User: The target is UPF0235 protein V22_14070 from Planctomycetaceae.

Target sequence: MTSSGEVELTVTSDGIRLPVQARPSAKKNGILGVHDGRLKVAVTQAPEQGKANKAIVDVLAKLLGLKRSQIALQSGATSTQKNFIVTGVTQDELNARLQPFI

Starting minibinder: QEEEEAEEELEELYELHEIVVRLRMLLFLRYYRALAEYRRARERGEERQARRFFRQALILRRKMAIARRALNLLHPAIDEAEEEEEEEEEEDHQ

Predicted starting complex, target first:
């Protein structure tokens, strides 16, 4: 079911690509829905020096019930549009874990 | 004064968001449990019980849709409140 609230997950040889729209310097950490097929992730950390990237991994791990080692930044280190590779789960499992937040 | 009010609004929106997310998690769990019980009742030929679980699942699905609409309202409201707080802070520092 494709709707404005769906995340465009992609299966790759390395795992499931999770597209993210980052919001650094937010009031609180959280998963705040979907923007253009990207999961919106808010973190309080500033964007500089990879702080936001690390915080996004922490937020995703905590809220989706994953280990940090299952989540790796693939692209977008200096962009608000980032892609992460998630391992150890199927696309259906990851999508199900996302549903309460979207 | 206006900065304080905007920050309080933003905090309240984040609190509501957390409540709605937790509600959706509970509804999700109850929905899938009802589907599992429906399947189990069908396997045993318990037609009346299967219909009961199916109706329960339909009610939960409607509640899940209502809660999703609440999230759809909250997400842009949080975005707007974050933007307003940022604008007010910039004005105060100029």
């Amino acid at each position: 079911m494709t709707s404005s609230g769906e995340v465009e997950l992609t299966v790759t040889s390395d795992g499931i690509r999770l597209p993210v729209q980052a919001r650094p310097s937010a009031k609180k950490n959280g998963i705040l829905g979907v923007h253009d097929g990207r999961l919106k992730v808010a973190v309080t950390q500033a964007p500089e020096q990879g702080k936001a990237n690390k915080a996004i991994v922490d937020v995703l791990a905590k809220l989706l019930g994953l280990k940090r080692s299952q989540i790796a930044l693939q692209s977008g280190a200096t962009s608000t549009q980032k892609n992460f590779i998630v391992t150890g789960v199927t696309q259906d499992e990851l999508n199900a874990r996302l549903q309460p937040f979207i | 004064q206006e900065e304080e009010e905007a920050e309080e609004e933003l905090e309240e929106l984040y609190e509501l968001h957390e409540i709605v997310v937790r509600l959706r998690m509970l509804l999700f769990l109850r929905y899938y449990r009802a589907l599992a019980e429906y399947r189990r009742a069908r396997e045993r030929g318990e037609e009346r019980q299967a219909r009961r679980f199916f109706r329960q699942a339909l009610i939960l699905r409607r509640k899940m849709a209502i809660a999703r609409r609440a999230l759809n309202l909250l997400h842009p409201a949080i975005d707007e409140a974050e933007e307003e707080e940022e604008e007010e802070e910039e004005e105060d520092h100029q």

Expert: The structures and binding effects discussed here are computed, and experiments would have to confirm them.

User: What does Val21Lys + Leu71Phe + Glu86Tyr do to the binder?

Expert: In the starting template, Val21 and Leu71 rest against target Phe101, and Glu86 forms a salt bridge with target Arg23. Predicted affinity falls sharply, and no reliable pose emerges. A charge and a bulkier ring may disrupt the hydrophobic packing, while tyrosine cannot form the salt bridge.

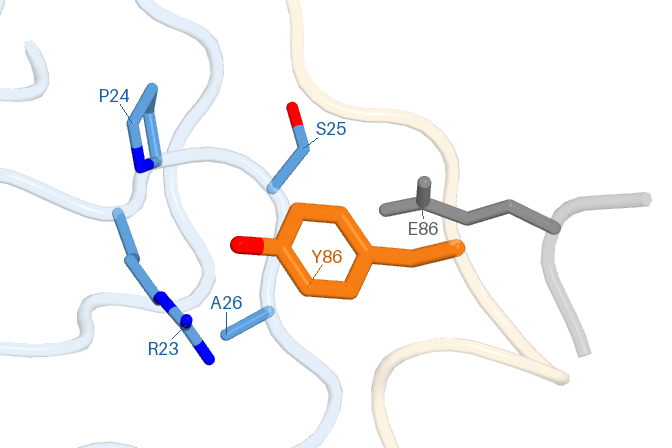
Glu86Tyr near target Arg23 and Ala26, with the old side chain gray, the new one orange and target residues blue. The close-ups each come from a single predicted structure, whose polar contacts are dashed; some don't hold up in repeat predictions, and the text doesn't count them.

User: What about Tyr14Phe + Glu46Asp + Asp79Glu?

Expert: Tyr14 lies against target Lys27, Lys28 and Leu32, Asp79 pairs with target Lys40, and loop residue Glu46 has no lasting contact. Predicted affinity falls. In a shifted pose, Phe14 loses Lys27 and Glu79 only grazes target His35 and Lys40. Binder Glu82 gains a salt bridge to target Arg23 but loses its hydrogen bond to the Lys27 backbone. The tyrosine hydroxyl or the shorter acid at 79 may help seat the binder.

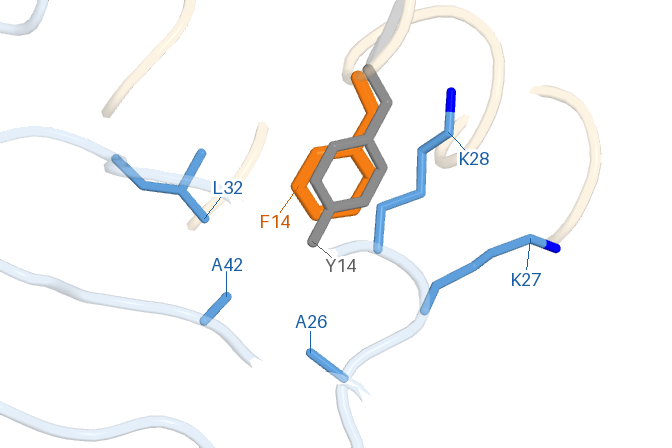
Tyr14Phe beside target Lys27, Lys28 and Leu32.

User: And Arg24Asn + Phe28His + Glu82Arg?

Expert: Arg24 hydrogen-bonds to the backbone of target Gln99 and Pro100, and Phe28 touches Gln99. Glu82 meets target Arg23, Ala26 and the Lys27 backbone. Predicted affinity is about unchanged. The binder shifts, with Asn24 still bonding to Pro100, His28 touching Gln99 and Pro100, and Arg82 near the like-charged Arg23. Binder His17 loses a hydrogen bond and Glu86 its salt bridge, but new links from binder Arg68 to Gln99 and binder Glu85 to Lys27 may compensate.

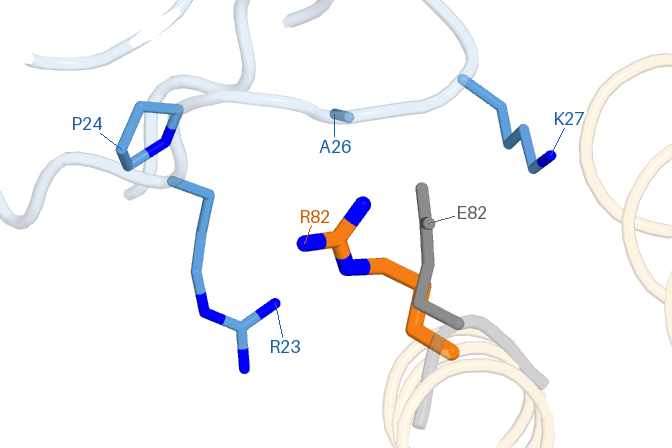
Glu82Arg near target Arg23, Ala26 and Lys27.

User: How does Glu7Tyr + Glu11Ser + Leu71Glu fare?

Expert: Both glutamates brush target Lys27, Glu11 also skims target Lys28, and Leu71 sits on target Phe101. Predicted affinity falls steeply. The binder adopts a different pose, with Tyr7 hydrogen-bonding to target Asp36, Ser11 to target His35, and Glu71 away from Phe101. A carboxylate probably suits that hydrophobic site poorly.

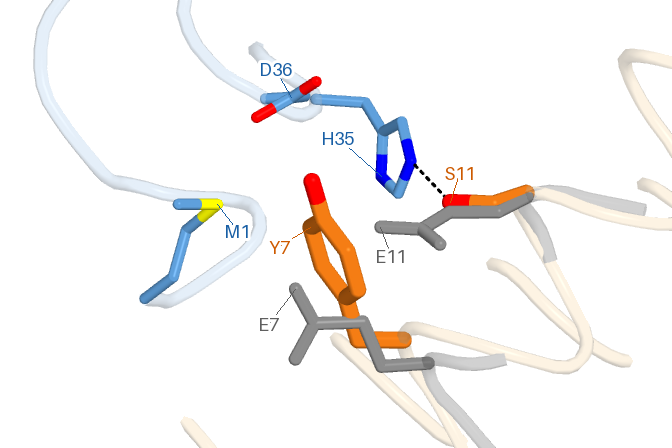
Glu7Tyr + Glu11Ser near target Met1, His35 and Asp36, with the old binder laid onto the new pose.

User: What happens with Leu10Phe + Tyr14Phe + His75Met?

Expert: Leu10 and Tyr14 both lean on target Lys27, while His75 covers target Leu32 and Gly33 and hydrogen-bonds to the Gly33 backbone. There is a large fall in predicted affinity, with no dependable pose. Methionine lacks histidine's flat ring and polar nitrogens, which may matter, though the other mutations could contribute.

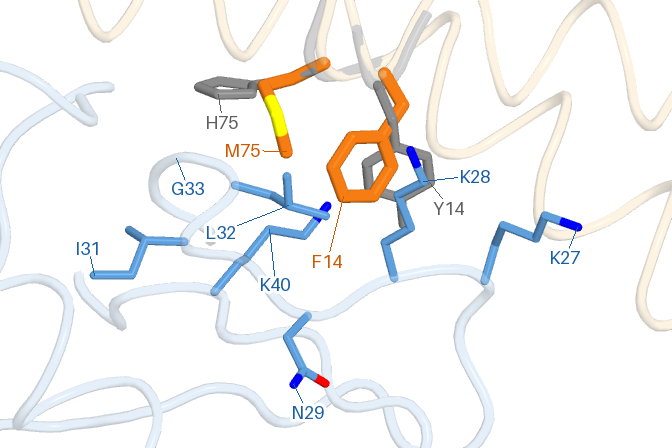
Tyr14Phe + His75Met laid onto the template's pose, near target Lys27, Leu32 and Gly33.

User: And with Leu10Met + Ile78His + Glu86Lys?

Expert: Leu10 touches target Lys27, Ile78 target Leu32, and Glu86 target Arg23. Predicted affinity falls greatly, and the binder cannot be placed reliably. Histidine may be too polar for Leu32, and lysine would probably repel Arg23.

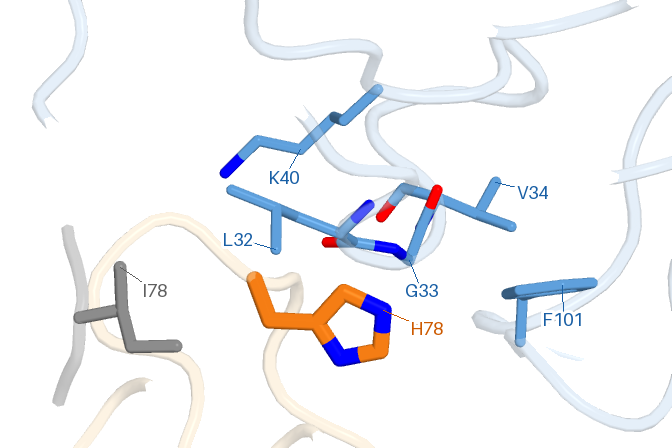
Ile78His laid onto the template's pose, near target Leu32, Gly33 and Lys40.

User: What does Leu16Gln do alone?

Expert: Leu16, on the first helix, has no stable contact with the target. Predicted affinity holds about level. Glutamine makes no contact either, which probably explains the tolerance. The starting design remains the template.

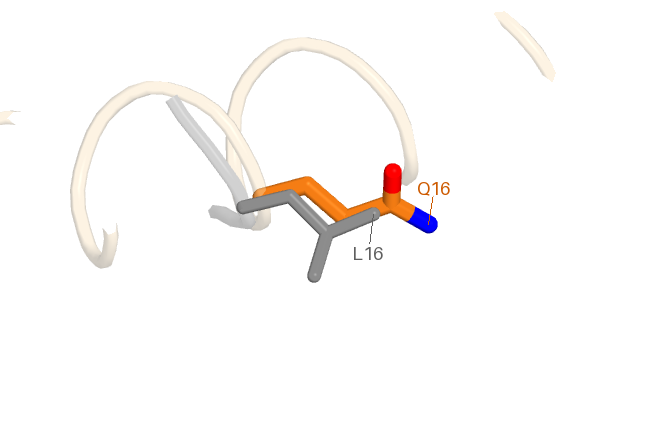
Leu16Gln, with no target residue close enough to draw.

User: How about Glu11Gln + Met25Glu + Arg68Phe?

Expert: Met25 nestles against target Pro100 and Phe101. Glu11 only skims target Lys27 and Lys28, and Arg68 target Gly5 and Ile102. Predicted affinity falls sharply, leaving no trustworthy pose. Placing Glu25's charge against nonpolar rings is a plausible cause, though it is not isolated.

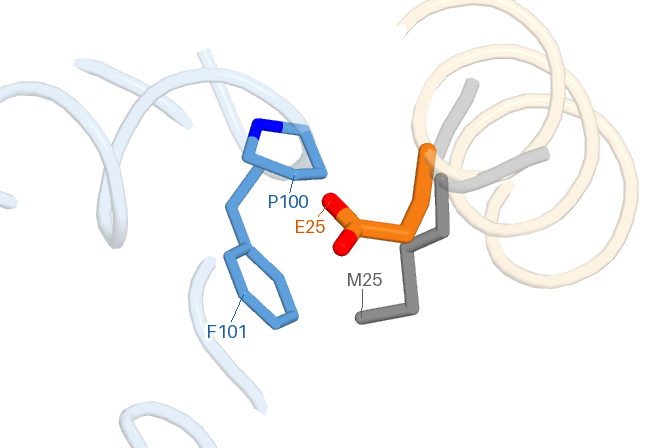
Met25Glu laid onto the template's pose, beside target Pro100 and Phe101.

User: What comes of Val21Leu + Arg24Lys + Leu71Phe?

Expert: Val21 and Leu71 share target Phe101, and Arg24 bonds to the backbone of target Gln99 and Pro100. Predicted affinity falls a long way, and the pose is uncertain. Charge and hydrophobic character are preserved, so shape may be the problem: larger side chains could crowd Phe101.

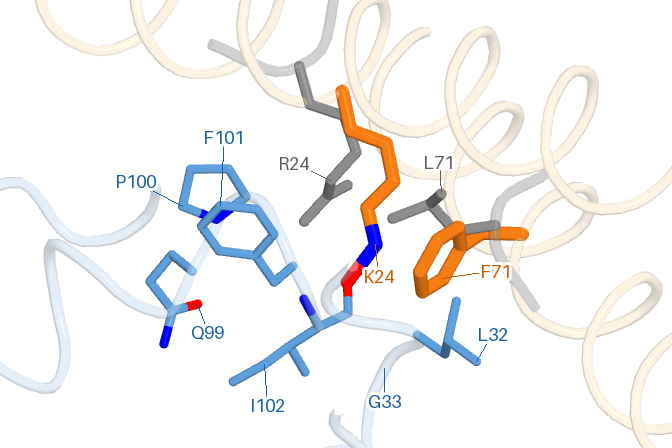
Arg24Lys + Leu71Phe near target Gln99, Pro100 and Phe101.

User: And Asn72Arg + Glu82Gln + Glu86Asp?

Expert: Asn72 has no lasting contact. Glu82 lies against target Arg23 and Ala26 and bonds to the backbone of target Lys27, while Glu86 pairs with Arg23. Predicted affinity rises, and this design becomes the template. The pose shifts, Gln82 and Asp86 keep their predecessors' contacts, and Arg72 grazes target Ser4, Gly5 and Ile102. An amide can still hydrogen-bond and a shorter acid can still pair with arginine, but the contacts do not reveal which mutation brings the gain.

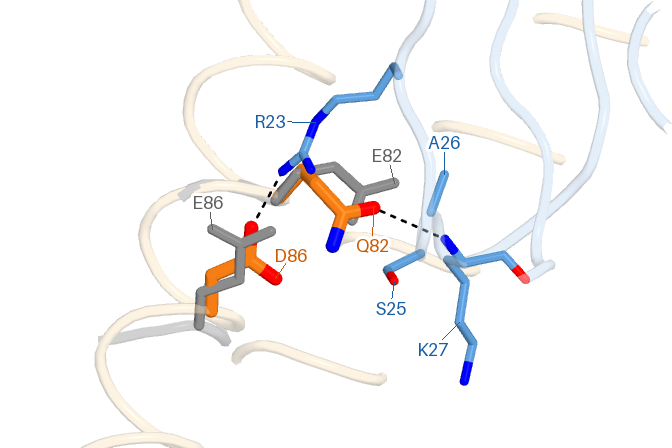
Glu82Gln + Glu86Asp beside target Arg23, Ala26 and Lys27.

User: What does Leu16Gln + His17Gln + His75Asn do to this template?

Expert: Leu16 is off the interface, both histidines rest on target Leu32, and His75 also bonds to the backbone of target Gly33. Predicted affinity falls heavily, without a credible pose. Since Leu16Gln alone is neutral on the earlier template, losing one or both rings against Leu32 is the likelier cause.

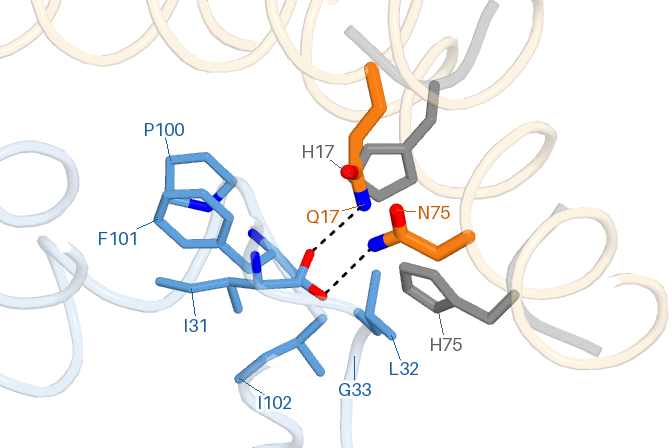
His17Gln + His75Asn near target Ile31, Leu32 and Gly33.

User: What about Leu10Asn + Glu11Gln + Phe28Leu?

Expert: In this template, Leu10 touches target Lys27, Glu11 forms a salt bridge with target Lys28, and Phe28 covers target Gln99 and Pro100. The fall in predicted affinity is large. Leu28 keeps its partners, but Asn10 loses contact, Gln11 only brushes Lys28, and binder Tyr14 and His17 come off target Leu32. This suggests that the early part of the first helix loosens.

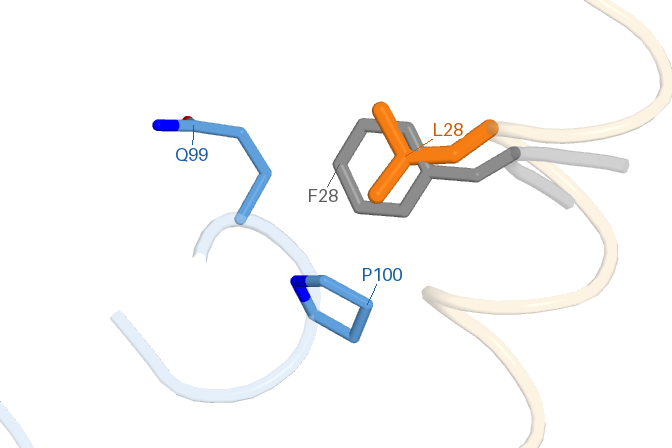
Phe28Leu beside target Gln99 and Pro100.

User: How does His17Met + Ile78Met + Asp86Trp fare?

Expert: His17 and Ile78 contact target Leu32, and Asp86 pairs with target Arg23. Predicted affinity falls steeply, and no pose is convincing. Flexible methionines may hold Leu32 less snugly, while tryptophan replaces a complementary charge with bulk.

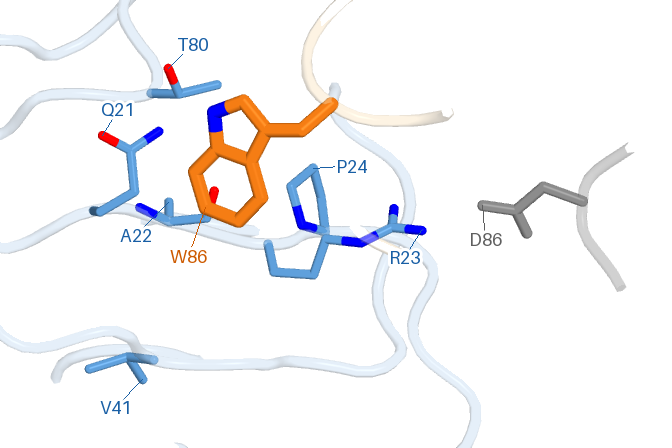
Asp86Trp laid onto the template's pose, near target Gln21, Arg23 and Pro24.

User: And His17Asn by itself?

Expert: His17 leans on target Leu32. Predicted affinity stays about the same, and the template is kept. Asn17 only grazes target Ile31 and Leu32, and binder Tyr14 loses target Lys27. Added contacts may offset this: Tyr14 bonds to the backbone of target Lys28, binder Glu11 settles against that lysine, and binder Val21 reaches target Pro100.

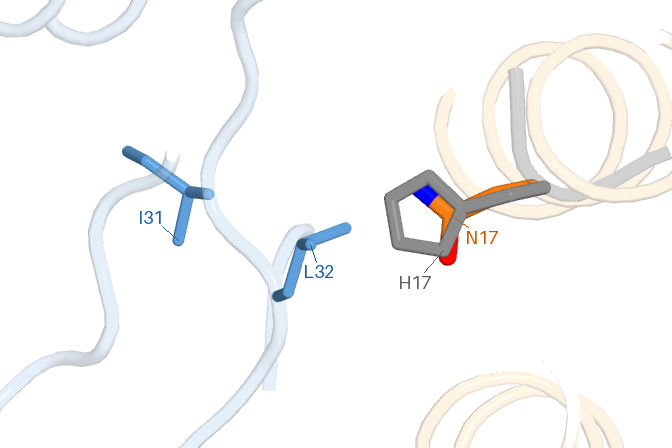
His17Asn beside target Ile31 and Leu32.

User: What happens with Glu7Leu + Arg24Glu + Gln82Ile?

Expert: Glu7 now pairs with target Lys27, Gln82 bonds to that lysine's backbone, and Arg24 bonds to the backbone of target Gln99 and Pro100. Predicted affinity falls greatly, with no reliable placement. Leucine and isoleucine side chains cannot make those polar links, and glutamate cannot donate hydrogen bonds to backbone carbonyls, so several losses may add up.

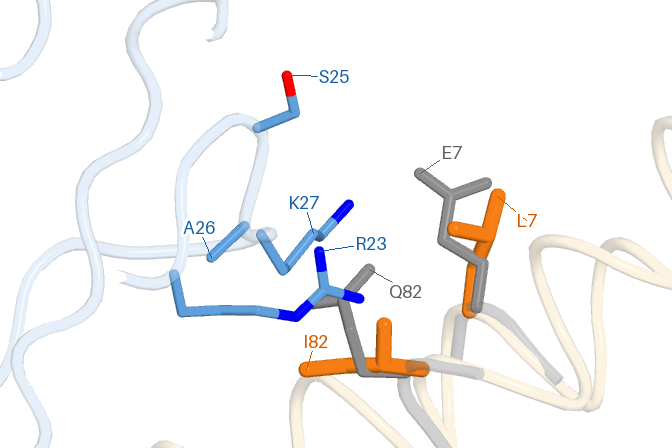
Glu7Leu + Gln82Ile laid onto the template's pose, near target Arg23, Ala26 and Lys27.

User: What does Ala67Thr do?

Expert: Ala67, on the second helix, makes no lasting target contact. Predicted affinity rises, making this design the template. Thr67 has no stable contact either, and binder Met25 loses its contact with target Phe101, so the contacts do not explain the gain.

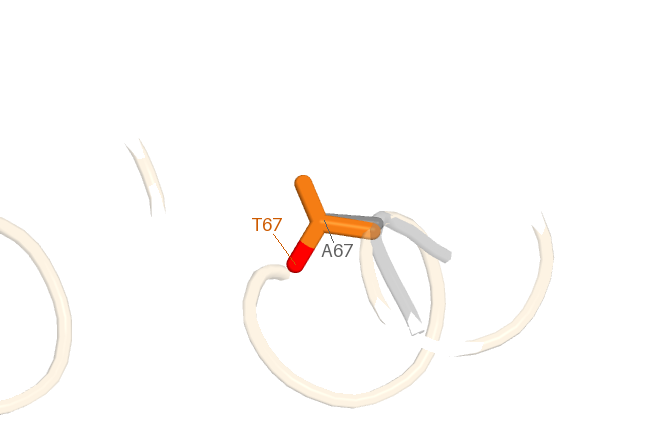
Ala67Thr, with no target residue close enough to draw.

User: And Glu85Leu?

Expert: Glu85, further along that helix, has no steady partner on the target. Predicted affinity is essentially unchanged, so the mutation is not kept. Leucine finds no partner either, probably leaving little to gain or lose.

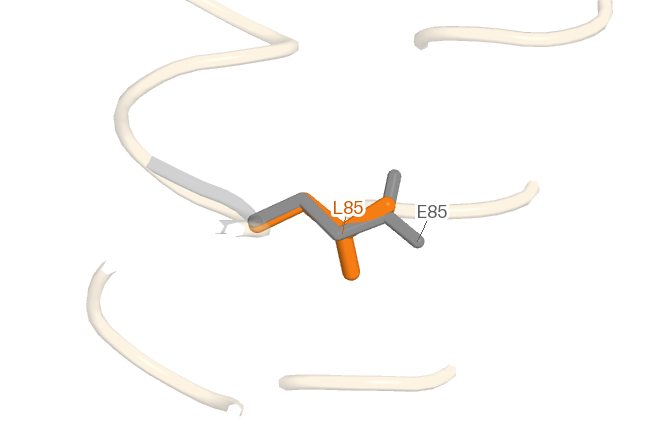
Glu85Leu, with no target residue near enough to show.

User: How about Ala6Ile?

Expert: Binder Ala6 sits early in the first helix, without a lasting target contact. Predicted affinity holds roughly steady, and the template stands. The larger isoleucine apparently still has nothing to engage.

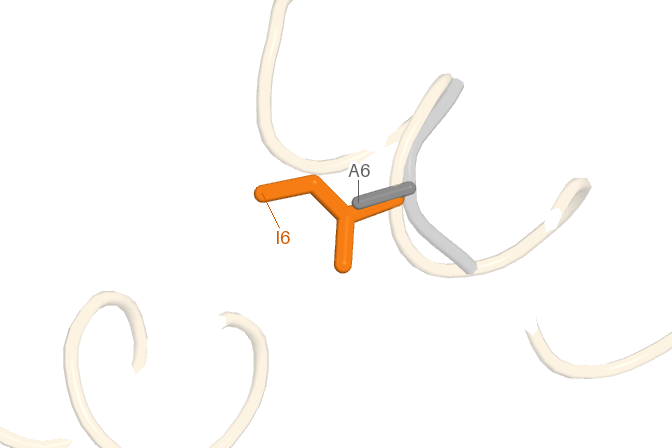
Ala6Ile, with no target residue within drawing range.

User: What comes of Glu11Asp?

Expert: Glu11 forms a salt bridge with target Lys28. Predicted affinity remains about level, so the template keeps glutamate. Asp11 pairs with target Lys27 instead, suggesting that either lysine can serve an acid here.

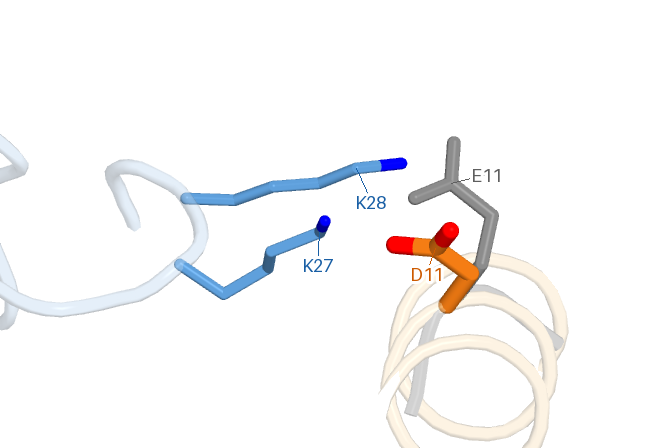
Glu11Asp beside target Lys27 and Lys28.

User: Which design is best overall?

Expert: It carries Ala67Thr + Asn72Arg + Glu82Gln + Glu86Asp. Its predicted affinity is far above the starting design's, and its interface is modelled with confidence.

Final sequence: QEEEEAEEELEELYELHEIVVRLRMLLFLRYYRALAEYRRARERGEERQARRFFRQALILRRKMAITRRALRLLHPAIDEAQEEEDEEEEEDHQ

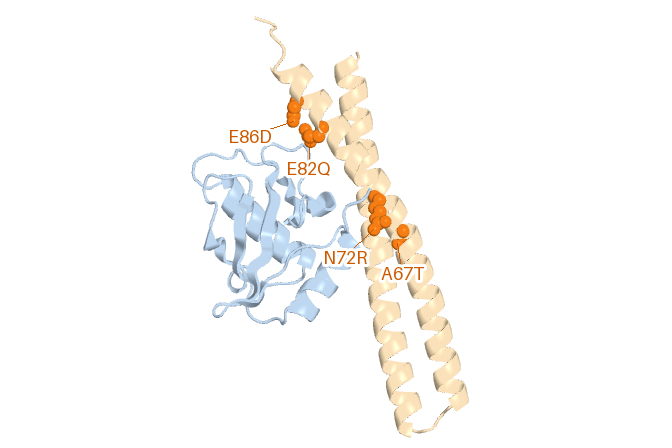
The whole final complex, with the target pale blue, the binder pale orange and side chains that differ from the start as orange spheres.

User: What does this target want from a binder?

Expert: The predictions favor close packing on two hydrophobic patches. Binder Val21, Met25 and Leu71 cover the target's Pro100 and Phe101 patch, where nonpolar side chains of about those sizes appear to fit. Binder Tyr14, His17, His75 and Ile78 surround target Leu32 with rings and a branched hydrocarbon, though position 17 tolerates asparagine. Binder Leu10 and Phe28 extend the packing to target Lys27 and Gln99, respectively.

Around these patches, the predictions favor acids facing basic residues: binder Glu11 at target Lys28, Asp79 at target Lys40 and Asp86 at target Arg23. Binder Arg68 also pairs with target Glu6. Binder positions 24 and 82 suit polar side chains, with Arg24 and Gln82 hydrogen-bonding to the target's backbone, although other polar choices are tolerated in a shifted pose.

The predictions argue against charge or extra bulk at binder positions 21 and 71, acids at 24 or 25, replacing Leu10, His75 or Ile78, and aromatic or positive residues at 86. These warnings all come from combined mutations, so the share of each position remains an inference.